Engineering a minibinder against S-adenosylmethionine decarboxylase proenzyme

A tyrosine presented the only aromatic side chain in the site considered here on S-adenosylmethionine decarboxylase proenzyme, the precursor of an enzyme of polyamine synthesis. It belonged to a largely helical surface that combined nonpolar leucine, alanine and cysteine with several acidic residues. All structures and effects on binding described here were computed, and none was measured.

Target sequence: MEYSTFGRHVAVDTWGVEFELLNDAQFLEAQLVEAAEACGATVMSVQSKQFEPQGATVLVLLSESHLSIHTYPERGFAAIDCYTCGETVDPQLAIDYLVSVLKPKKTYAKKLIRGLGELQVESPKCKLAELV

Starting minibinder, 85 residues: GSVESKRLRVDEFVDIFVANGYVLEENRELERRYAVAQDKKRSGYARLAQVKKVARIFYIVNGLSQERLEKAEEFAEYVLRRYGQ

Computed backbone of the complex, before any changes:
Amino acid sequence: MEYSTFGRHVAVDTWGVEFELLNDAQFLEAQLVEAAEACGATVMSVQSKQFEPQGATVLVLLSESHLSIHTYPERGFAAIDCYTCGETVDPQLAIDYLVSVLKPKKTYAKKLIRGLGELQVESPKCKLAELV
Amino acid sequence: GSVESKRLRVDEFVDIFVANGYVLEENRELERRYAVAQDKKRSGYARLAQVKKVARIFYIVNGLSQERLEKAEEFAEYVLRRYGQ
């Protein structure tokens, strides 16, 4: 069952990521594009910024909404979020791709179901049912 | 053997890759999910470009060498030729 406003939004904090990965906006841009494509999303445009003395932000506009990362290499930390509209594209796959590439030592995540009224935080134990 | 083609389903090729050592058993379900995601037209049948994309995702995610990726791509071509595309 799909509403025109239905969407899934995953936010994840990653800790313990290698400095060199997080301080390379060009690498991160390539990996976010790959993550979007890996989950079946359509990339519309990309904007990235390499900050001084360190840190990067990458924003990927998807026809299904967006994928983004903000990094703090000196802390080994990155904040990642992916929001996709509809039932076809699952943002968790993009997040899983990025987690596998960044190889953080620890992650914290929440998933929101949007567009059905009150925001619903999705239980981790219901993940398998979402992929039908 | 017979050369008669039959079409390979998107979710079946991952099992063949697992059986032949190109995908680790613990990654079977994750790779199936990526394979389904690559079927943007929802045809249900594997196509060479899709299989190669999933193989590339697997190697990127697991940090495997370019040589092993090339072998997996060659294997993808073999499987799809045998099963038709």
């Amino acid at each position: 069952m799909e509403y025109s406003t239905f969407g899934r939004h995953v936010a994840v904090d990653t800790w313990g990521v290698e400095f060199e990965l997080l301080n390379d906006a060009q690498f991160l841009e390539a990996q976010l594009v790959e993550a979007a494509e890996a989950c079946g999303a359509t990339v519309m445009s990309v904007q990235s910024k390499q900050f001084e003395p360190q840190g990067a932000t990458v924003l990927v506009l998807l026809s299904e909404s967006h994928l983004s990362i903000h990094t703090y290499p000196e802390r080994g930390f990155a904040a990642i979020d992916c929001y996709t509209c509809g039932e076809t594209v699952d943002p968790q796959l993009a997040i899983d791709y990025l987690v596998s590439v960044l190889k953080p030592k620890k992650t914290y995540a929440k998933k929101l179901i949007r567009g059905l009224g009150e925001l619903q935080v999705e239980s981790p134990k219901c993940k398998l049912a979402e992929l039908v | 053997g017979s050369v008669e083609s039959k079409r390979l389903r998107v979710d079946e090729f991952v099992d063949i890759f697992v059986a032949n050592g190109y995908v680790l058993e613990e990654n079977r379900e994750l790779e199936r999910r990526y394979a389904v995601a690559q079927d943007k037209k929802r045809s249900g049948y594997a196509r060479l470009a899709q299989v190669k994309k999933v193989a590339r995702i697997f190697y990127i995610v697991n940090g495997l060498s370019q040589e092993r990726l090339e072998k997996a791509e060659e294997f993808a071509e073999y499987v799809l030729r045998r099963y038709g595309q």

The binder met the target mainly through helices 2 and 3. On helix 2, R33 formed a salt bridge with target D90 and lay against target L93. Binder Y34 rested on target A38 and L93 and hydrogen-bonded to the backbone of L93 and of the site's tyrosine, Y97. Binder A37 touched target C39, binder Q38 bonded to the backbone of target E37 and A38, and K40, in the following loop, lay over target G40. On helix 3, K53 and R56 paired with target E34, while I57 and I60 met target A38 and Y97, respectively. In each round, a script introduced mutations into the template, meaning the best design up to that point.

Round 1. Y34H+A37Y+V61T gave a poorer predicted binder than the template. On binder helix 2, Y34 had supplied packing and backbone hydrogen bonds, and A37 had fitted against target C39; V61 on helix 3 had only grazed target Y97 and S100. The variant could not be placed reliably on the target. A smaller ring at 34 or crowding at 37 might have been responsible, but the effects could not be separated, and the template stood.

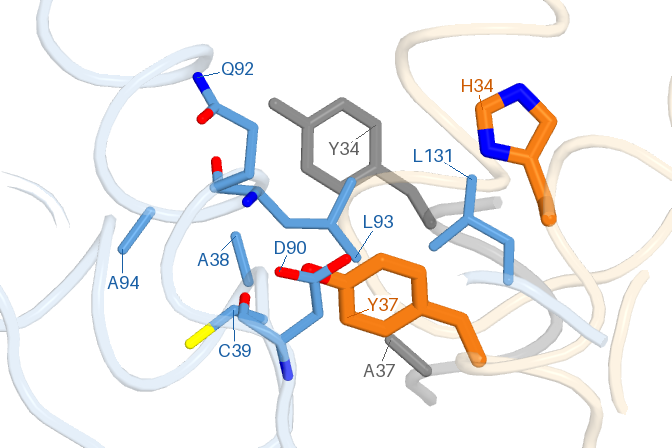
Y34H+A37Y overlaid on the template's pose near target A38, C39 and L93, with old side chains gray, new ones orange and target residues blue. Dashes in these pictures mark polar contacts in a single prediction; the text counts only contacts that most of the models share.

Round 2. R56K left predicted affinity about the same. The arginine on binder helix 3 had formed a salt bridge with target E34, whereas lysine kept the charge but made no lasting contact. That bridge therefore seemed dispensable, perhaps because binder K53 also paired with the same glutamate. The mutation was not kept.

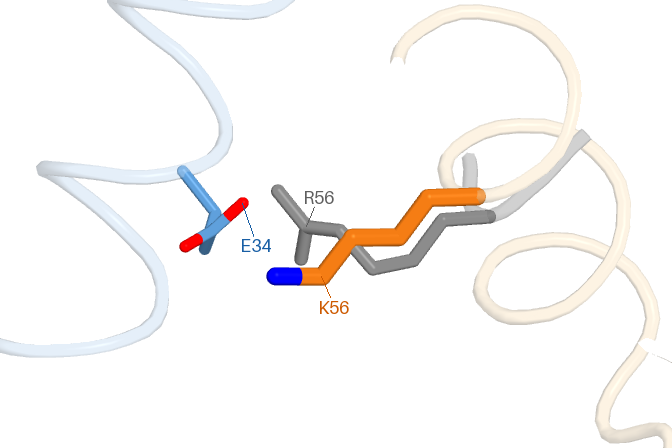
Binder mutation R56K beside target E34.

Round 3. E31S+I60V was predicted to strengthen binding greatly. Neither glutamate nor serine at position 31, on binder helix 2, held a contact with the target. On helix 3, valine lay against target Y97 as isoleucine had, and binder K53 gained a contact with target E37. The shorter side chain may have let the helix settle better, or removing a negative charge may have suited this acidic site. Both mutations entered the template.

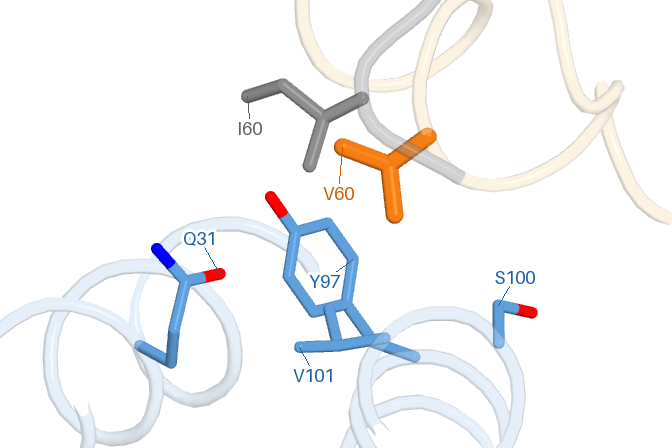
Binder mutation I60V with target Q31, Y97, S100 and V101.

Round 4. With A37G+K40N+V60Y, predicted affinity was much lower. In the template, binder A37 touched target C39, loop residue K40 covered target G40 and hydrogen-bonded to T42, and binder V60 met target Y97. No dependable bound arrangement emerged for the variant. Glycine can destabilize a helix, asparagine has less reach than lysine, and tyrosine needs far more room than valine, so any of the three could have contributed. All were discarded.

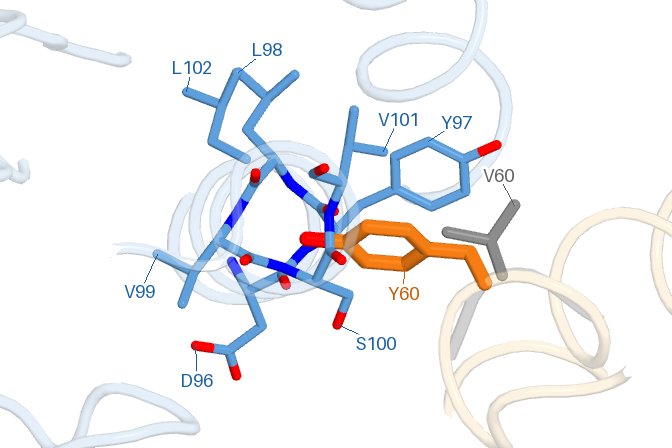
V60Y superimposed on the template's pose, with target residues D96 through L102.

Round 5. Y34E alone was expected to reduce affinity sharply. It removed the helix 2 ring that had rested on target A38 and L93, together with the hydroxyl available for bonding to the target backbone, and the binder's position became uncertain. A carboxylate was probably ill suited to this nonpolar patch, since burying it costs hydration and it normally cannot donate a hydrogen bond. The template kept its tyrosine.

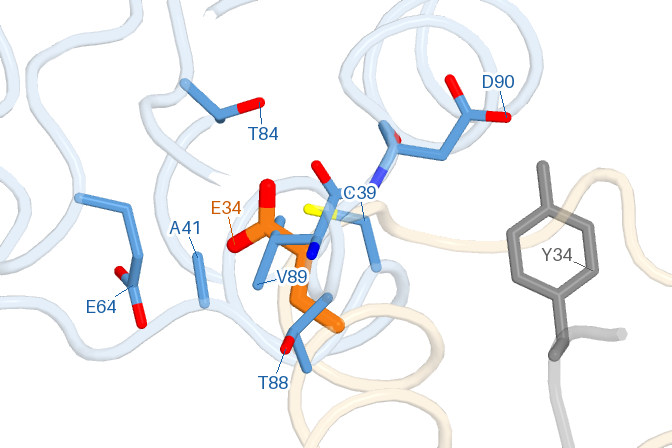
Binder mutation Y34E laid onto the template's pose, with target residues including C39, A41, T88 and D90.

Round 6. K40R+I57V+V60M made a far poorer predicted binder. Binder K40 had engaged target G40 and T42, while on helix 3, I57 had spanned target A38 and Y97 and V60 had adjoined Y97. The variant's contacts could not be assigned with confidence. Each mutation preserved charge or nonpolar character, which suggested that side-chain length and shape also mattered at one or more of these positions. The template was unchanged.

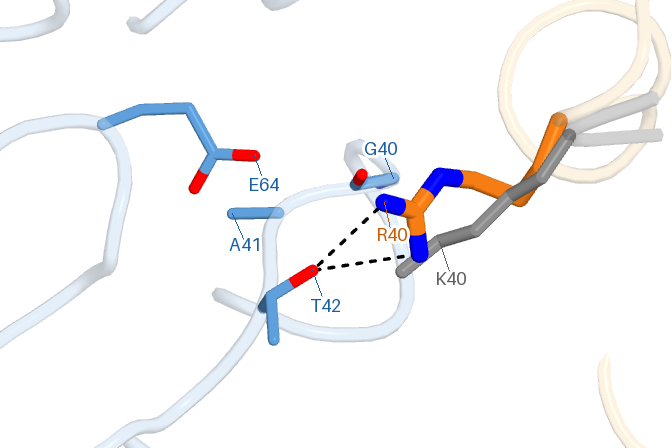
Binder mutation K40R near target G40, A41, T42 and E64.

Round 7. L30S was predicted to weaken binding severely. The leucine on binder helix 2 had only brushed target L93 and D96, yet with serine the complex had no well-defined arrangement. Such light contacts did not explain so large a loss. Leucine may have stabilized the helix or sheltered the neighbouring interface residues from water, and it stayed in the template.

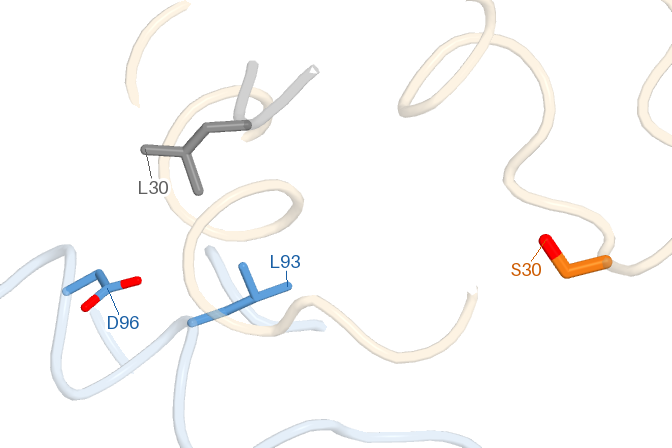
L30S overlaid on the template's pose beside target L93 and D96.

Round 8. A46L produced a much better predicted binder. This binder loop position had no persistent target contact with either side chain, and binder K53 lost its packing against target E37, so the contacts offered no explanation. One possibility was that the larger nonpolar side chain steadied the loop between the two binding helices. A46L was carried forward.

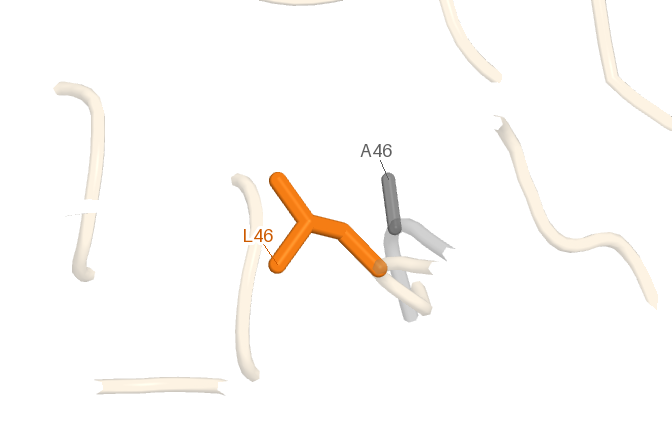
Binder mutation A46L, with no target residue near enough to be drawn.

Round 9. For L30Q+V60L, predicted affinity was lower. On binder helix 2, glutamine replaced the glancing contacts of L30 with a hydrogen bond to target D96. On helix 3, leucine reached beyond target Y97 to S100 and V101. However, binder K53 lost its salt bridge with target E34, perhaps because the larger residue at 60 displaced the helix. Added contacts thus did not guarantee a better design, and neither mutation was retained.

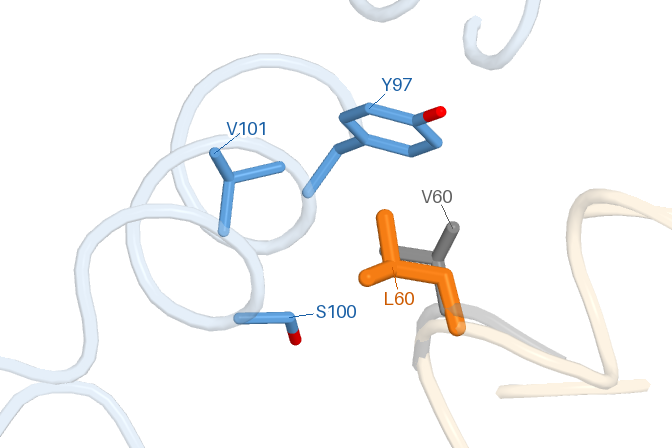
Binder mutation V60L with target Y97, S100 and V101.

Round 10. E12L+E26Y+R47T was expected to enhance affinity. Binder loop residue E26 had scarcely reached target K127, whereas tyrosine settled against target L131. Positions 12, on binder helix 1, and 47, in a loop, had no stable target contact before or after. An aromatic ring against leucine was a plausible source of the gain, although it was not tested alone. All three mutations joined the template.

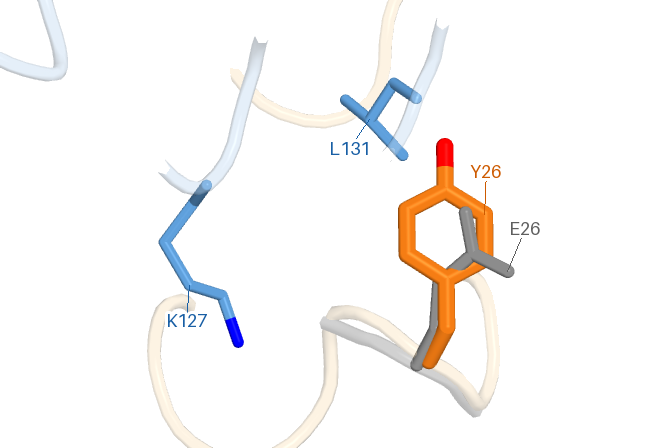
Binder mutation E26Y with target K127 and L131.

Round 11. Q38V+V60L was predicted to weaken binding. Binder Q38 on helix 2 had hydrogen-bonded to the backbone of target E37 and A38; valine, lacking a polar group, merely skimmed A38. Leucine at 60 again extended from target Y97 to S100 and V101, and binder K53 again lost its bridge to target E34. Binder I57 and V61 also lost the packing against Y97 that they had in the template. The recurring loss hinted that leucine disturbed the seating of helix 3, though Q38V could have shared the cost. The template stood.

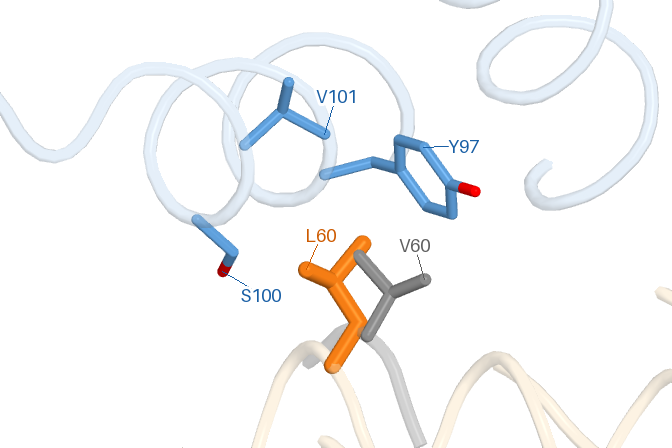
V60L on the binder, shown alongside target Y97, S100 and V101.

Round 12. L12R+Y26S+L46A yielded a poorer predicted binder. Serine at binder loop position 26 gave up the ring's contact with target L131 and only grazed K127, while binder positions 12 and 46 still made no regular contact. The result was consistent with a useful role for Y26, but the variant also reversed the favorable A46L mutation, which might alone have accounted for the decline. It was set aside.

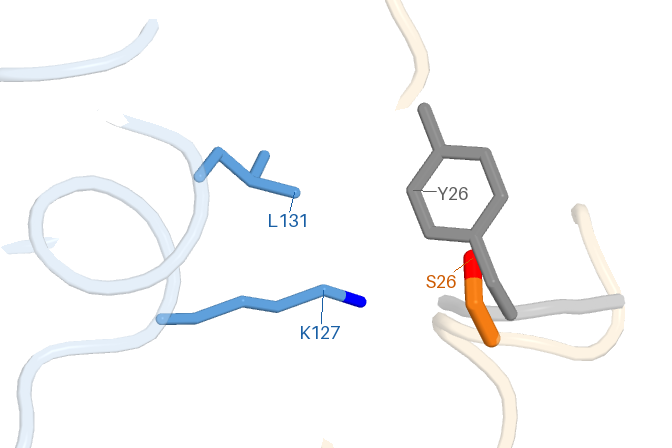
Binder mutation Y26S near target K127 and L131.

Round 13. L24K+E73K made no appreciable difference to predicted affinity. Neither position 24, in a binder loop, nor 73, on helix 4, engaged the target before or after, although binder R56 regained a salt bridge with target E34. As in round 2, that bridge seemed to count for little, and extra positive charge outside the interface brought no evident benefit. Neither mutation was adopted.

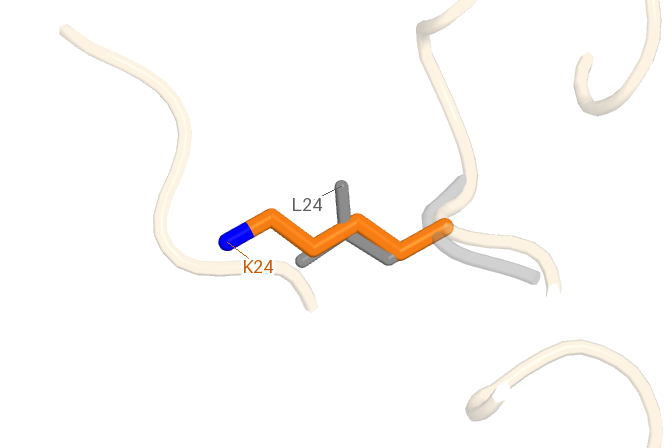
Binder mutation L24K, with no target residue within drawing distance.

Round 14. With Y34H alone, predicted affinity was far lower. Tyrosine on binder helix 2 had contacted target A38, L93 and Y97 and bonded to the backbone of the latter two. Histidine still touched A38 and L93, but lost Y97 and bonded to the backbone of A38 instead. A new contact between binder L30 and target D96 did not compensate. The smaller ring apparently could not span the site as tyrosine did, so Y34 remained.

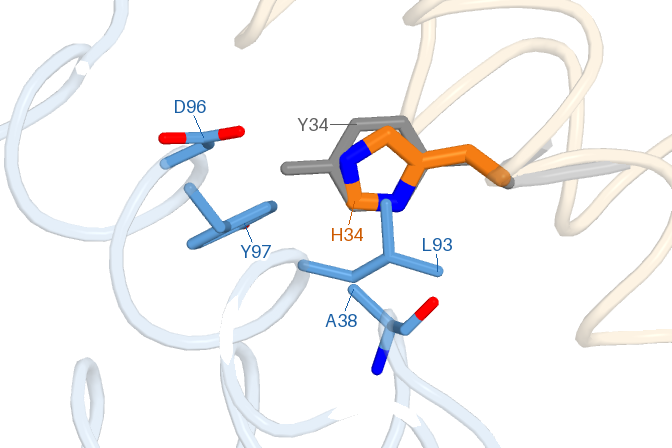
Binder mutation Y34H among target A38, L93, D96 and Y97.

Round 15. R33K+K40R+V61S was expected to reduce affinity greatly. Lysine at 33, on binder helix 2, stayed against target L93 but lost the salt bridge to D90. Arginine at loop position 40 kept the hydrogen bond to target T42 but no longer covered G40. Serine at 61, on helix 3, exchanged packing against target Y97 for faint contacts with S100 and L128. The binder also shifted on the target, plausibly because several supports had loosened together, and the variant was dropped.

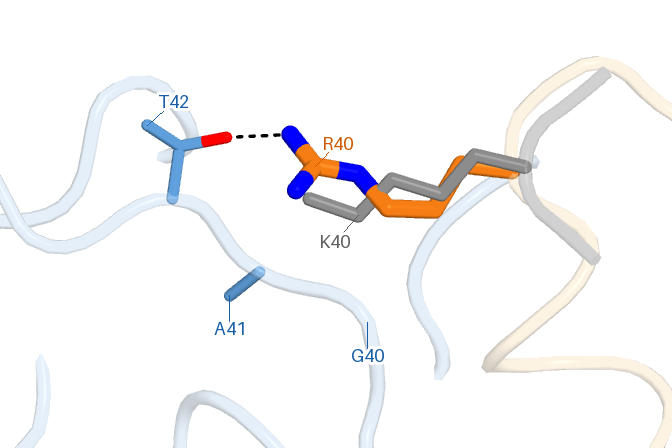
Binder mutation K40R beside target G40, A41 and T42.

Round 16. Y34R+K40R+V61F gave a much poorer predicted binder. The mutations replaced the binder's tyrosine over target A38, L93 and Y97, its lysine at target G40 and T42, and its valine beside target Y97. No trustworthy placement was found for the variant. Given rounds 5 and 14, losing the tyrosine was a likely cause, although the other mutations could have added to it. None was kept.

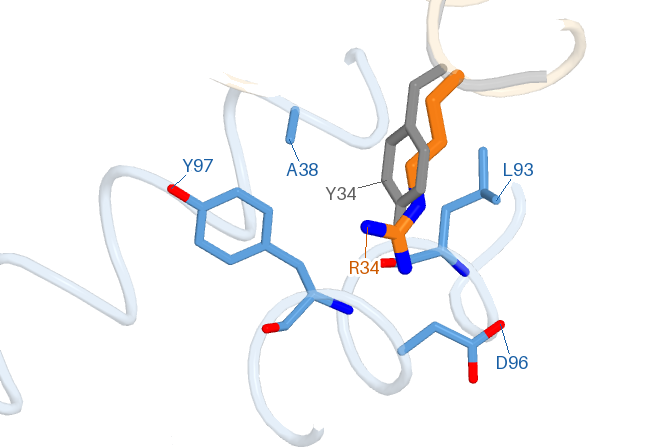
Y34R superimposed on the template's pose, with target A38, L93, D96 and Y97.

Round 17. Q38M+I57L was predicted to weaken binding by a large margin. Methionine on binder helix 2 lacked the amide with which Q38 had bonded to the target backbone, and it hardly reached target E37. Leucine on helix 3 retained the contacts of I57 with target A38 and Y97, yet binder K53 lost its bridge to target E34 and binder V61 lost its hold on Y97. Missing hydrogen bonds, altered branching at 57, or both could have explained the result. The template was retained.

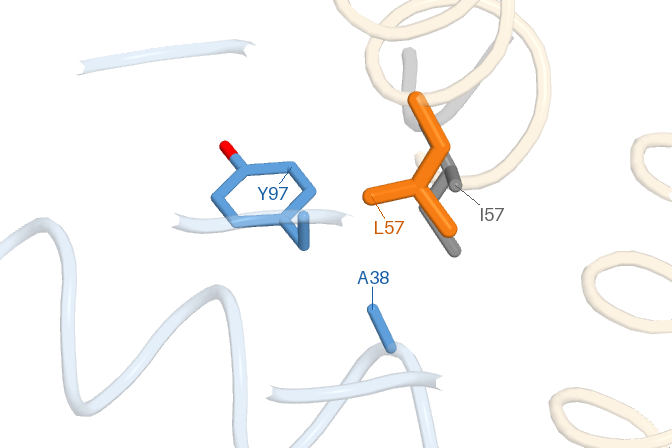
Binder mutation I57L with target A38 and Y97.

Round 18. After Q66E, predicted affinity was essentially unchanged. Neither glutamine nor glutamate at this position on binder helix 4 made a sustained target contact, so the added charge was presumably too remote to matter. The mutation was not carried forward.

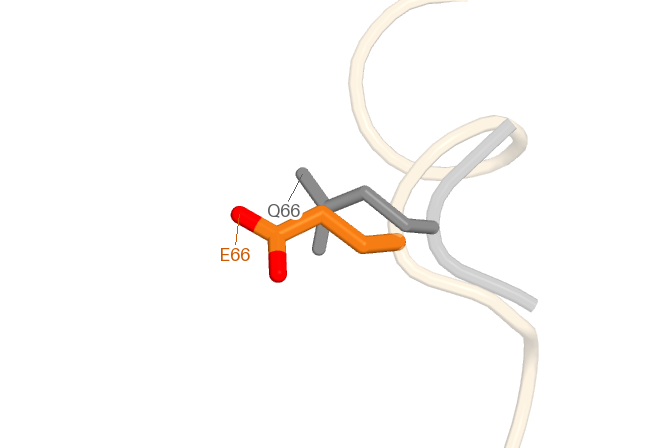
Binder mutation Q66E, with no target residue close enough to show.

The best design overall was the template established in round 10. It carried E12L+E26Y+E31S+A46L+R47T+I60V, had a confidently modelled interface, and was a far better predicted binder than the starting design.

Final sequence: GSVESKRLRVDLFVDIFVANGYVLEYNRELSRRYAVAQDKKRSGYLTLAQVKKVARIFYVVNGLSQERLEKAEEFAEYVLRRYGQ

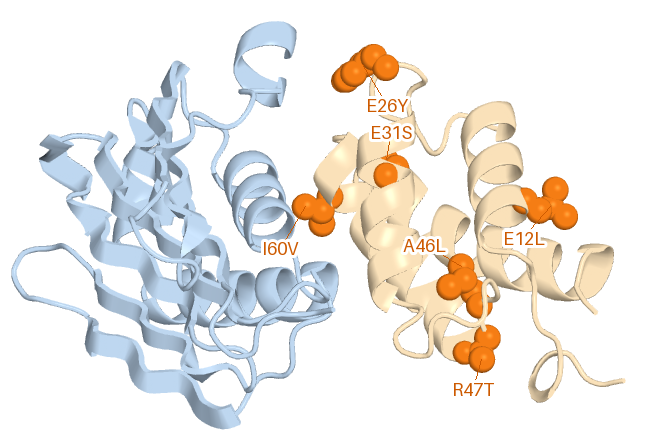
The final complex, with the target pale blue, the binder pale orange and side chains that differ from the start shown as orange spheres.

The predictions most clearly favored tyrosine at binder position 34, where it combined packing against target A38, L93 and Y97 with backbone hydrogen bonds. Around it, the favored designs kept arginine at 33 for target D90, a small alanine at 37 for target C39, glutamine at 38 for the target backbone, and lysine at 40 for target G40 and T42, although these four were altered only in combinations. On helix 3, they kept lysine at 53 for target E34 and E37, and set the β-branched I57, V60 and V61 against target Y97. At the margins, the predictions favored leucine at binder positions 30 and 46 despite little or no direct contact, and possibly tyrosine at 26 against target L131. They argued against replacing binder Y34, cutting L30 back to serine and, less certainly, removing the amide at 38 or enlarging V60, even when a larger side chain touched more of the target.